Engineer: The target is the chemotaxis protein CheW from Alteromonadaceae, possibly one domain of it: MTVSAEQEIISAEEHDDDQMEKAEWLSFKLAGLDYAVDILRVQEIRVWQASTRIPYSPAYVNGLINLRGAIVPIVDLRMRLGLDYREYDEETVTLIMDVEFPEGAKTIGIVVDAISEVIQTNADNSQLSADFDLTIDQAFVSGIADVGEKMIILLNVDTLLRLDI
The starting binder is a nanobody: QVQLVESGGGLVQAGGSLRLSCTASGRLSSNFKLAWFRQAPGKERDRVSAISWSDGTTWYHDSVKGRFTISRDNAKNTVYLQMNSLKPEDTAVYYCAALLSGYGWSRLTALYWGQGTQVTVSS

Computed backbone of the complex, before any changes:
Amino acid sequence: MTVSAEQEIISAEEHDDDQMEKAEWLSFKLAGLDYAVDILRVQEIRVWQASTRIPYSPAYVNGLINLRGAIVPIVDLRMRLGLDYREYDEETVTLIMDVEFPEGAKTIGIVVDAISEVIQTNADNSQLSADFDLTIDQAFVSGIADVGEKMIILLNVDTLLRLDI
Amino acid sequence: QVQLVESGGGLVQAGGSLRLSCTASGRLSSNFKLAWFRQAPGKERDRVSAISWSDGTTWYHDSVKGRFTISRDNAKNTVYLQMNSLKPEDTAVYYCAALLSGYGWSRLTALYWGQGTQVTVSS
């Protein structure tokens, strides 16, 4: 029977190393391009609905929702990434994300243009972020994947959604 | 990766019954919802029924409530749709889909789809 597995897992995670051979990502459209986030960080996917805007909130905060008793900020991902504005429509989707902060995990929603598919990455079809000529801040990028006939930008949700230090 | 396979469609007379099955392969976490959609010719895929994988909470479209029953068998990774008192209006291709739990779900929030199974209800 497994004993002390939690401590072994914690110790292995301290060698924080991007050598996982396979990972699954949820891809989506944002300003005409393909992006993806680690599917293990996605708690919930919902059709976008107008949220309550809070006066004096940052421009990229679309509003707040009550998710099972917790107040969850909803981030407009286009504005967070500095991309062109586009009005929300029937394909617009909110992803409820788990984000790691030094003080513990928090829940943050992000609004995207439309979800696409779950993709799998490995060493053969993806590479770690390096010196890419991208329109968005490389600090938000975990890597790039070539899946099928398209290039997909893999996002780091923890840096992307670090809204307050 | 999740793969969904439907079965159990066919031709049935009005007033009859059919039972659809959807078997999932791959990992289904507790936060998944399995749902049935249907698509009549020339229409969008519409929601029919859904069941939460973890606690069995169900949802039914008003047009099928009282006639259709969704259930699950977690040991077999299978969801069933029992369709009773079938009407010609129920004629469609029925699709199984997997979604992450939450309010405001639709065909646009589904992560995985099956290939579909035809149900035809004759008068």
Every structure and binding outcome discussed here is a computed estimate from predicted interfaces; none has been measured.

Engineer: Numbering each chain sequentially as shown, the first candidate carries two replacements, N31F in CDR1 and S101D in CDR3. How is complex formation with the target predicted to change?

Analyst: In the start, N31's side chain hydrogen-bonds to the backbone of the target's Q43, while S101 lightly touches the target's Q43, E44 and I45. Complex formation is predicted to be strongly disfavoured, so the start stays the best design so far. Neither new side chain gets a placement the model trusts. D101 would bring negative charge near the target's E44, a plausible problem, but the pair can't be separated here.

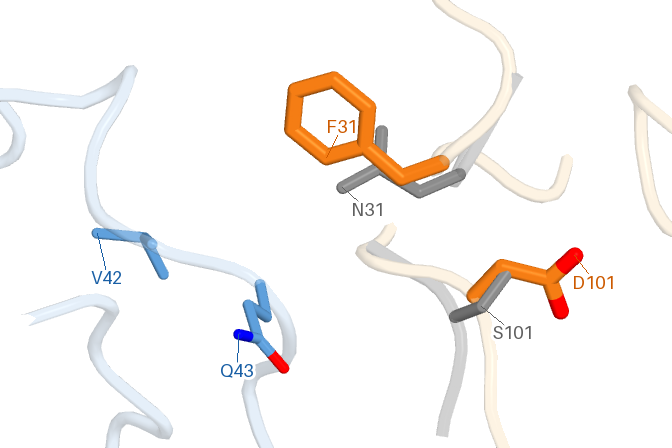
Close-up of N31F and S101D, with the old side chains gray, the new ones orange and the target's V42 and Q43 blue. Each close-up shows one of several predicted models, with close polar atoms joined by dashes; the text counts only contacts that most of the models share.

Engineer: Next is L111D, late in CDR3. Relative to the best design so far, would it be expected to raise or lower binding?

Analyst: L111 sits against the target's L26, I45 and V118, a greasy patch. The prediction is that it lowers binding, and by a lot; the start is kept. D111 has no reliable modelled position. The likely reason is that a charged side chain is a poor partner for those hydrophobic residues.

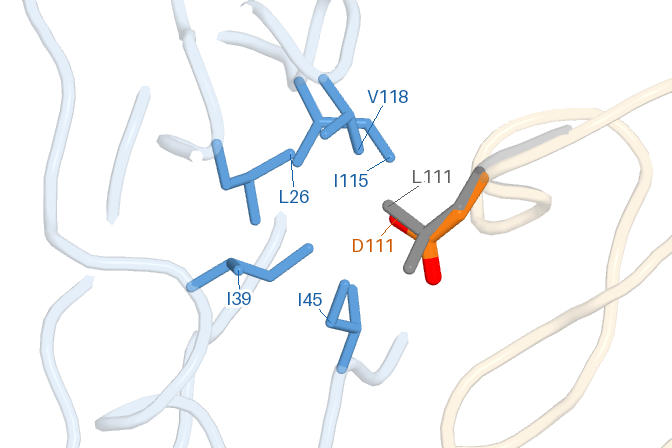
Close-up of L111D, with the target's L26, I39, I45, I115 and V118 drawn.

Engineer: Now N31M by itself. Might this candidate be expected to bind the target more poorly?

Analyst: The residue being replaced is again the asparagine whose side chain bonds to Q43's backbone. Yes, poorer binding is expected, though the predicted drop is less severe than in the first two candidates. The start remains in place. M31 isn't placed with confidence, but methionine can't supply the polar group that asparagine offered, which probably contributes.

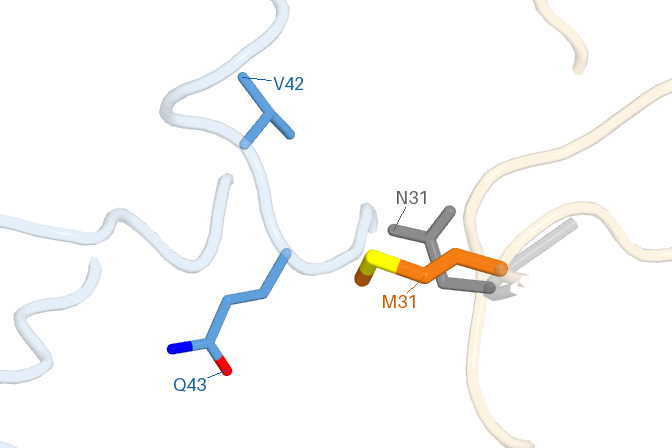
Close-up of N31M, with the target's V42 and Q43 drawn.

Engineer: Is S106R, in CDR3, predicted to strengthen or weaken the complex with the target?

Analyst: S106 makes only slight contact with the target's V47. The replacement weakens the complex considerably, according to the predictions, and the start carries on. R106 has no dependable pose. A long, charged side chain may simply be hard to fit where a small serine sat beside a valine.

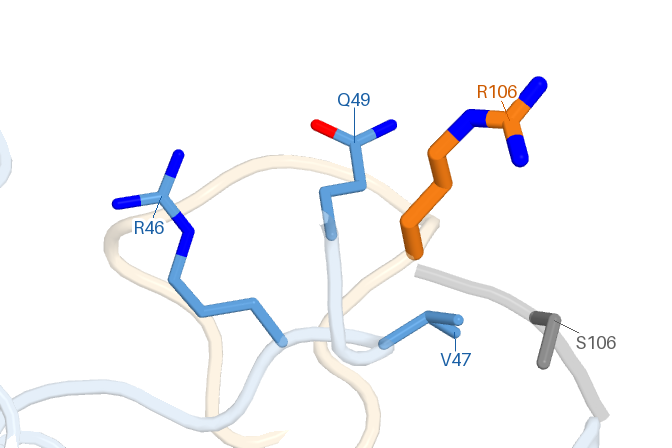
Close-up of S106R, with the target's R46, V47 and Q49 drawn.

Engineer: The next candidate pairs G102P with L108F, both in CDR3. What's the predicted binding outcome?

Analyst: G102 just grazes the target's E44, and L108 rests on E91. An improvement is predicted, and this candidate becomes the best design so far. P102 now lies against E44, and F108 covers both E90 and E91. Nearby, L100 gains contact with Q43 and a backbone-to-backbone hydrogen bond with I45, while S101's side chain bonds to I45's backbone. Backbone bonds from Y103 to E44 and between G104 and V47 are lost. The larger side chains probably offer more contact surface, but the two replacements share the credit.

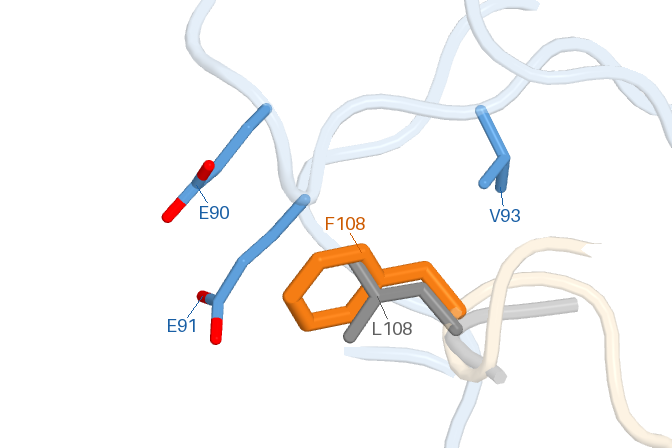
Close-up of L108F, with the target's E90, E91 and V93 drawn.

Engineer: Working from that design, F108Y comes with A110V. Any predicted binding penalty?

Analyst: F108 covers the target's E90 and E91; A110 has a faint contact with I115. Yes, a large penalty is predicted, so F108 and A110 stay. Neither new residue is confidently placed. The contacts don't show which replacement does the damage, or why so small a change at 108 should matter.

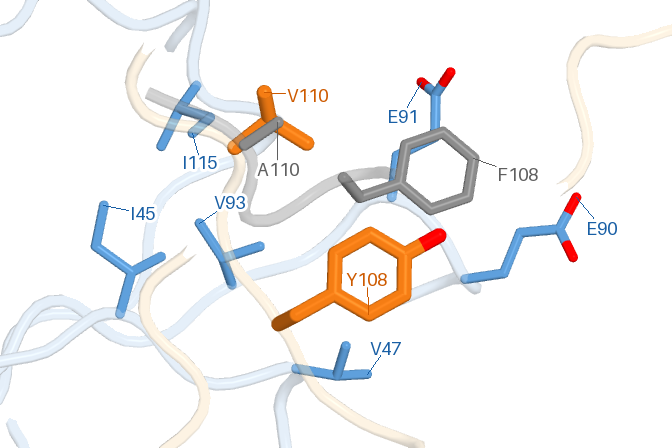
Close-up of F108Y and A110V, with the target's I45, V47, E90, E91, V93 and I115 drawn.

Engineer: What about P102S together with T109K: is complex formation predicted to be favoured?

Analyst: P102 lies against the target's E44, and T109 against I45 and R46. Complex formation is predicted to be strongly disfavoured, and the best design so far is unchanged. Both new side chains lack a trusted pose. K109 would put positive charge near the target's R46, so repulsion is a reasonable suspicion, though the loss of proline could also count.

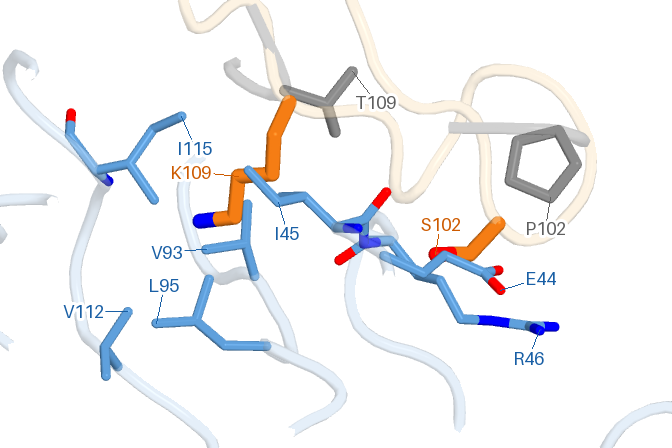
Close-up of P102S and T109K, with the target's E44, I45, R46, V93, L95, V112 and I115 drawn.

Engineer: Would S106D plus T109L be expected to raise or lower binding relative to the best design so far?

Analyst: S106 still has its slight contact with V47, and T109 still meets I45 and R46. The expected result is a sharp loss of binding; neither replacement is kept. This time the new residues can be read: D106 keeps the slight V47 contact, and L109 reaches I45, R46 and V47. The contacts look no poorer, so they don't explain the predicted loss.

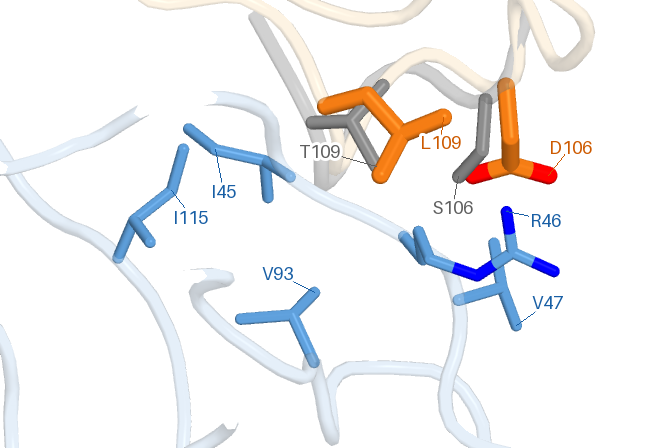
Close-up of S106D and T109L, with the target's I45, R46, V47, V93 and I115 drawn.

Engineer: S106R returns, now alongside Y112W. Might this candidate be expected to bind more poorly?

Analyst: S106 is the residue near V47, and Y112 sits against the target's V118. Yes, much poorer binding is expected, and the best design so far holds. Neither new side chain has a reliable position. S106R alone already carried a large predicted loss in the start, so it may account for much of this one; Y112W can't be judged separately.

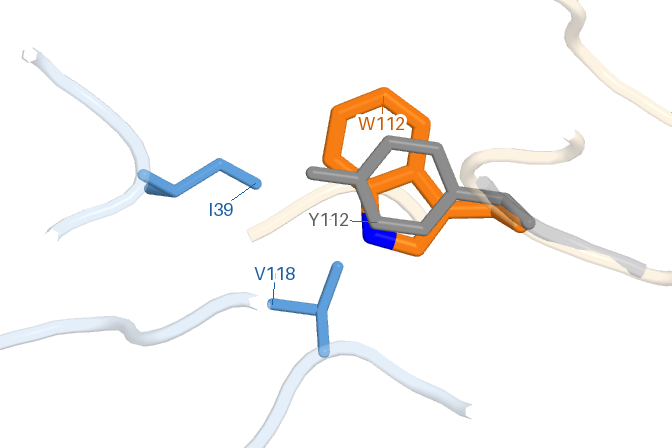
Close-up of Y112W, with the target's I39 and V118 drawn.

Engineer: Is the pair S101L and P102V predicted to strengthen or weaken the complex?

Analyst: S101's side chain bonds to the backbone of the target's I45, and P102 lies against E44. The pair is predicted to weaken the complex greatly, so both original residues stay. No trusted pose emerges for either replacement. Leucine can't make serine's hydrogen bond, a likely part of the loss, with valine's share unknown.

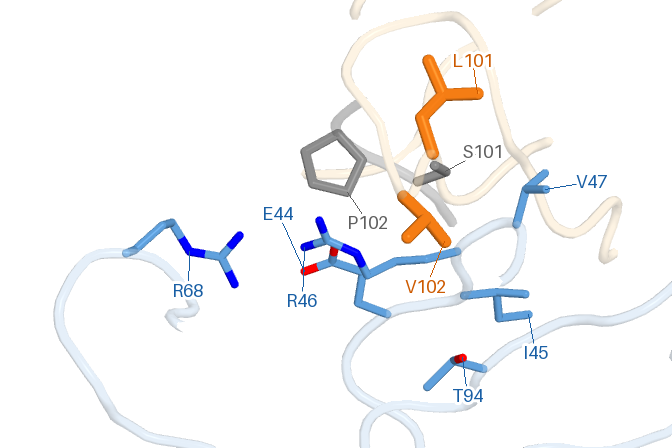
Close-up of S101L and P102V, with the target's E44, I45, R46, V47, R68 and T94 drawn.

Engineer: What's the predicted binding outcome of P102L with Y103R?

Analyst: P102 has its E44 contact, while Y103 brushes the target's E44, R46 and R68. A large reduction is predicted, and the best design so far stands. The model commits to no position for L102 or R103. An arginine at 103 would add positive charge near two target arginines, which probably hurts, though P102L may contribute too.

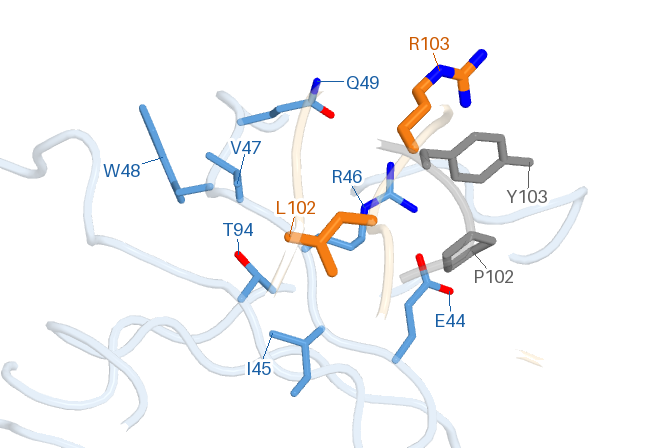
Close-up of P102L and Y103R, with the target's E44, I45, R46, V47, W48, Q49 and T94 drawn.

Engineer: Any predicted binding penalty from L100F combined with S101D?

Analyst: L100 nestles among the target's V42, Q43, E44 and I45 and shares a backbone-to-backbone hydrogen bond with I45. S101's side chain bonds to I45's backbone. Yes, a heavy penalty is predicted, and neither replacement is carried forward. Both new residues are poorly resolved. D101 again places negative charge near E44, a possible cause, but F100's bulk is changed at the same time.

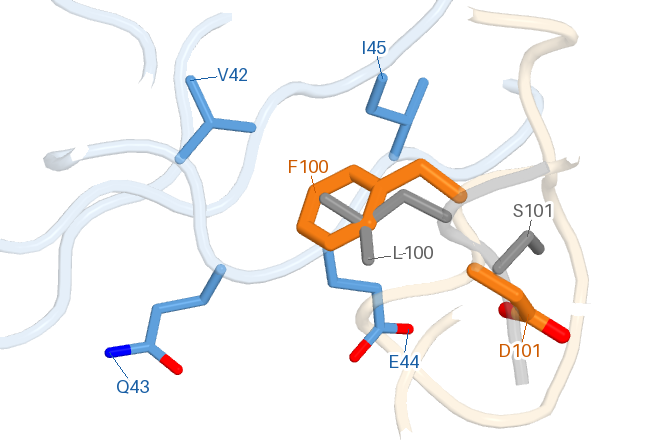
Close-up of L100F and S101D, with the target's V42, Q43, E44 and I45 drawn.

Engineer: L111F and Y112F come together next. Is complex formation predicted to be favoured or disfavoured?

Analyst: L111 fits against the target's L26, I39 and V118; Y112 also meets V118. Strongly disfavoured, by prediction, so L111 and Y112 remain. The modelled positions of both phenylalanines are uncertain. Greasy character is kept at 111, so size or shape may be the trouble there, but removing tyrosine's hydroxyl at 112 is an equally open explanation.

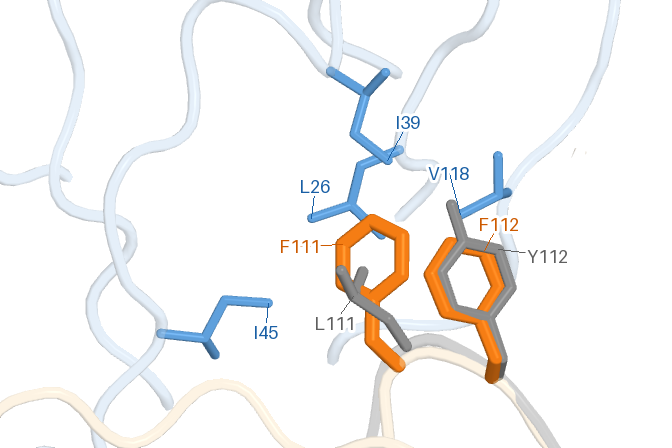
Close-up of L111F and Y112F, with the target's L26, I39, I45 and V118 drawn.

Engineer: L100F reappears, this time with A110Y. Is this candidate predicted to bind better or worse than the best design so far?

Analyst: L100 has the same four neighbours and backbone bond to I45; A110 only skims I115. Worse, by a wide predicted margin, leaving the best design so far as it was. Neither aromatic side chain gets a firm placement. Both are larger than what they replace, so crowding is plausible at either site.

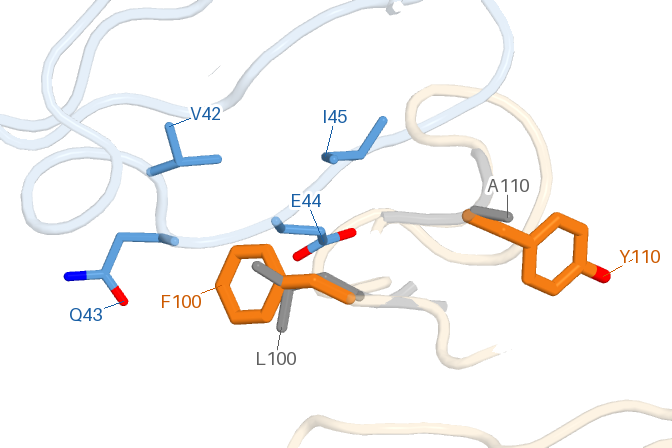
Close-up of L100F and A110Y, with the target's V42, Q43, E44 and I45 drawn.

Engineer: Back to CDR1 with N31T alone. Might it be expected to bind the target more poorly?

Analyst: In the current design N31 has only a marginal contact with Q43. No; it is expected to bind better, and N31T is carried forward in the new best design so far. T31 itself has no steady contact with the target. Elsewhere, G104 regains its backbone-to-backbone bond with V47, while L100 loses contact with Q43 and E44. Threonine is small and polar, which may suit this edge, but the contacts don't clearly explain the gain.

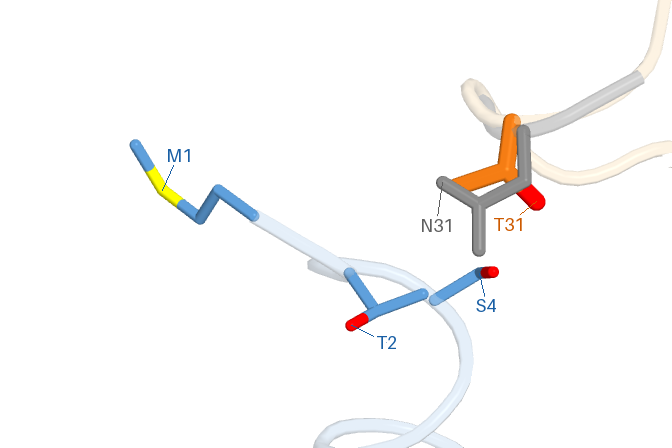
Close-up of N31T, with the target's M1, T2 and S4 drawn.

Engineer: From there, Y103E is paired with G104R. Is that predicted to strengthen or weaken the complex?

Analyst: Y103 lightly meets the target's E44, R46 and R68, and G104 shares a backbone bond with V47. The pair is predicted to strengthen the complex, and becomes part of the best design so far. E103 forms a salt bridge with R46. R104 keeps the V47 backbone bond, lies along R46 and Q49, and its side chain hydrogen-bonds to Q49 and to the backbone of V47 and W48. Those contacts may outweigh its like charge near R46, though the two replacements aren't tested apart.

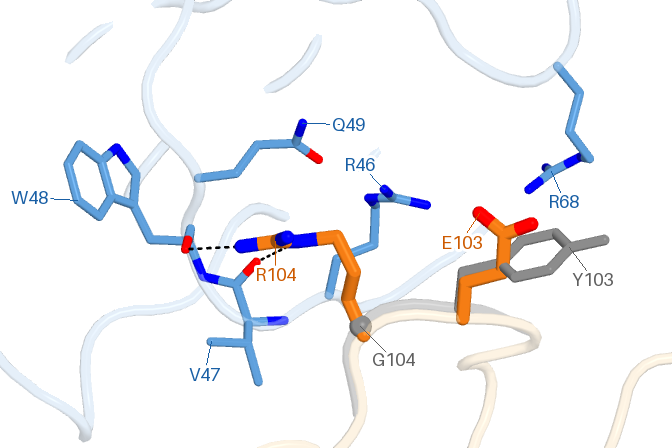
Close-up of Y103E and G104R, with the target's R46, V47, W48, Q49 and R68 drawn.

Engineer: What's the predicted binding outcome of L100W on that design?

Analyst: L100 now rests on E44 and keeps its backbone bond with I45. A large reduction is predicted, so leucine stays. W100 has no trustworthy pose, but this is a lone replacement, and tryptophan's much greater bulk is the likeliest difficulty.

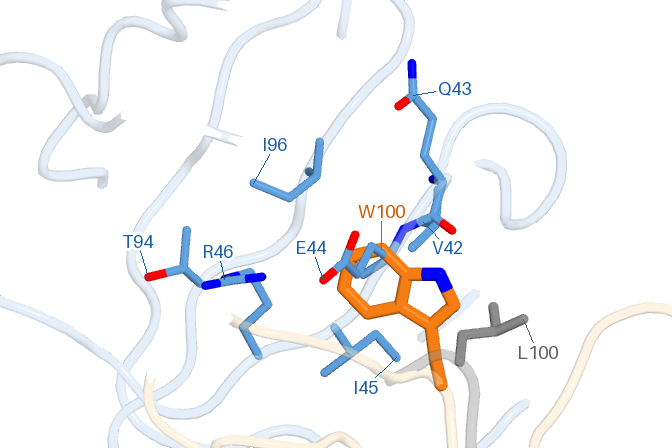
Close-up of L100W, with the target's V42, Q43, E44, I45, R46, T94 and I96 drawn.

Engineer: And L100R with E103W: any predicted binding penalty?

Analyst: L100 has the contacts just described, and E103 holds its salt bridge with R46. Yes, a severe penalty is predicted, and neither replacement is adopted. Both new side chains are uncertainly placed. Tryptophan can't form that salt bridge, which probably costs something, but L100R is mixed into the result.

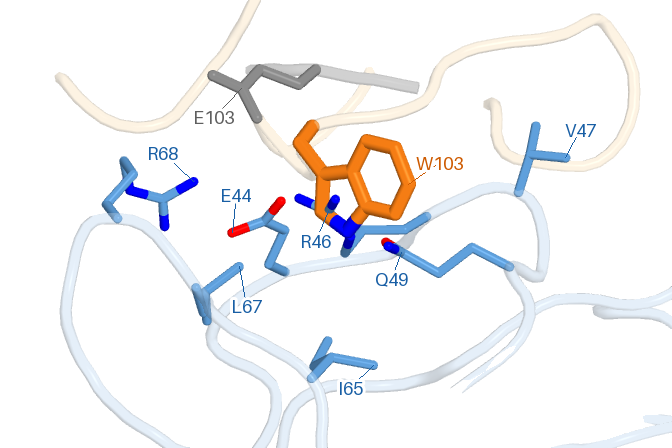
Close-up of E103W, with the target's E44, R46, V47, Q49, I65, L67 and R68 drawn.

Engineer: Which design finishes as the overall best?

Analyst: The one carrying N31T, G102P, Y103E, G104R and L108F, predicted to bind far better than the start: QVQLVESGGGLVQAGGSLRLSCTASGRLSSTFKLAWFRQAPGKERDRVSAISWSDGTTWYHDSVKGRFTISRDNAKNTVYLQMNSLKPEDTAVYYCAALLSPERWSRFTALYWGQGTQVTVSS

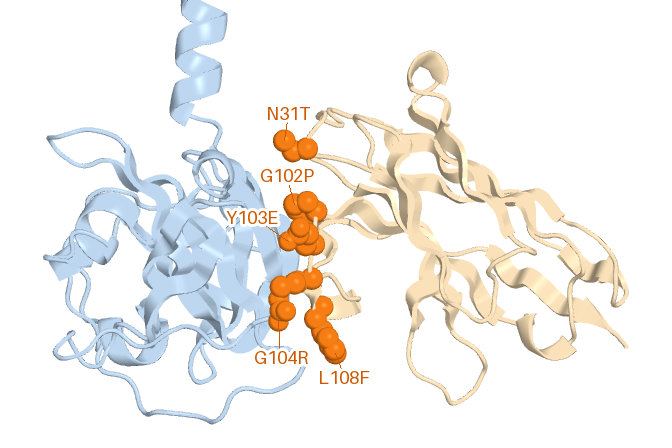
The whole final complex, with the target pale blue, the binder pale orange and the side chains that differ from the start shown as orange spheres.

Engineer: So what does this target want from a binder?

Analyst: The predictions favor a CDR3 that runs along the target's 44–49 stretch and also reaches its hydrophobic patch and acidic pair. L111 serves the patch of L26, I39, I45 and V118: keep it greasy and avoid charge, and treat phenylalanine with caution, since it was tried only with Y112F. Y112 is best left alone beside V118, though its variants always had company.

At 100, leucine is favored; tryptophan alone is predicted to cost a lot, and phenylalanine and arginine fare badly in pairs. S101 offers a small polar side chain to I45's backbone, and its leucine and aspartate variants do poorly in combination. Proline at 102 and phenylalanine at 108 arrive together, and every later pair that alters either is predicted to lose.

Near R46, a negative side chain at 103 looks suitable, with R104 reaching Q49 and nearby backbone. Positive charge at 103 or 109 looks risky, though neither is isolated. R107 pairs with E90 in the final model, but no replacement tests it. Keep 106 small and uncharged, and 110 small, with less certainty for 110. At 31, small, polar threonine is favored over methionine, and probably over phenylalanine.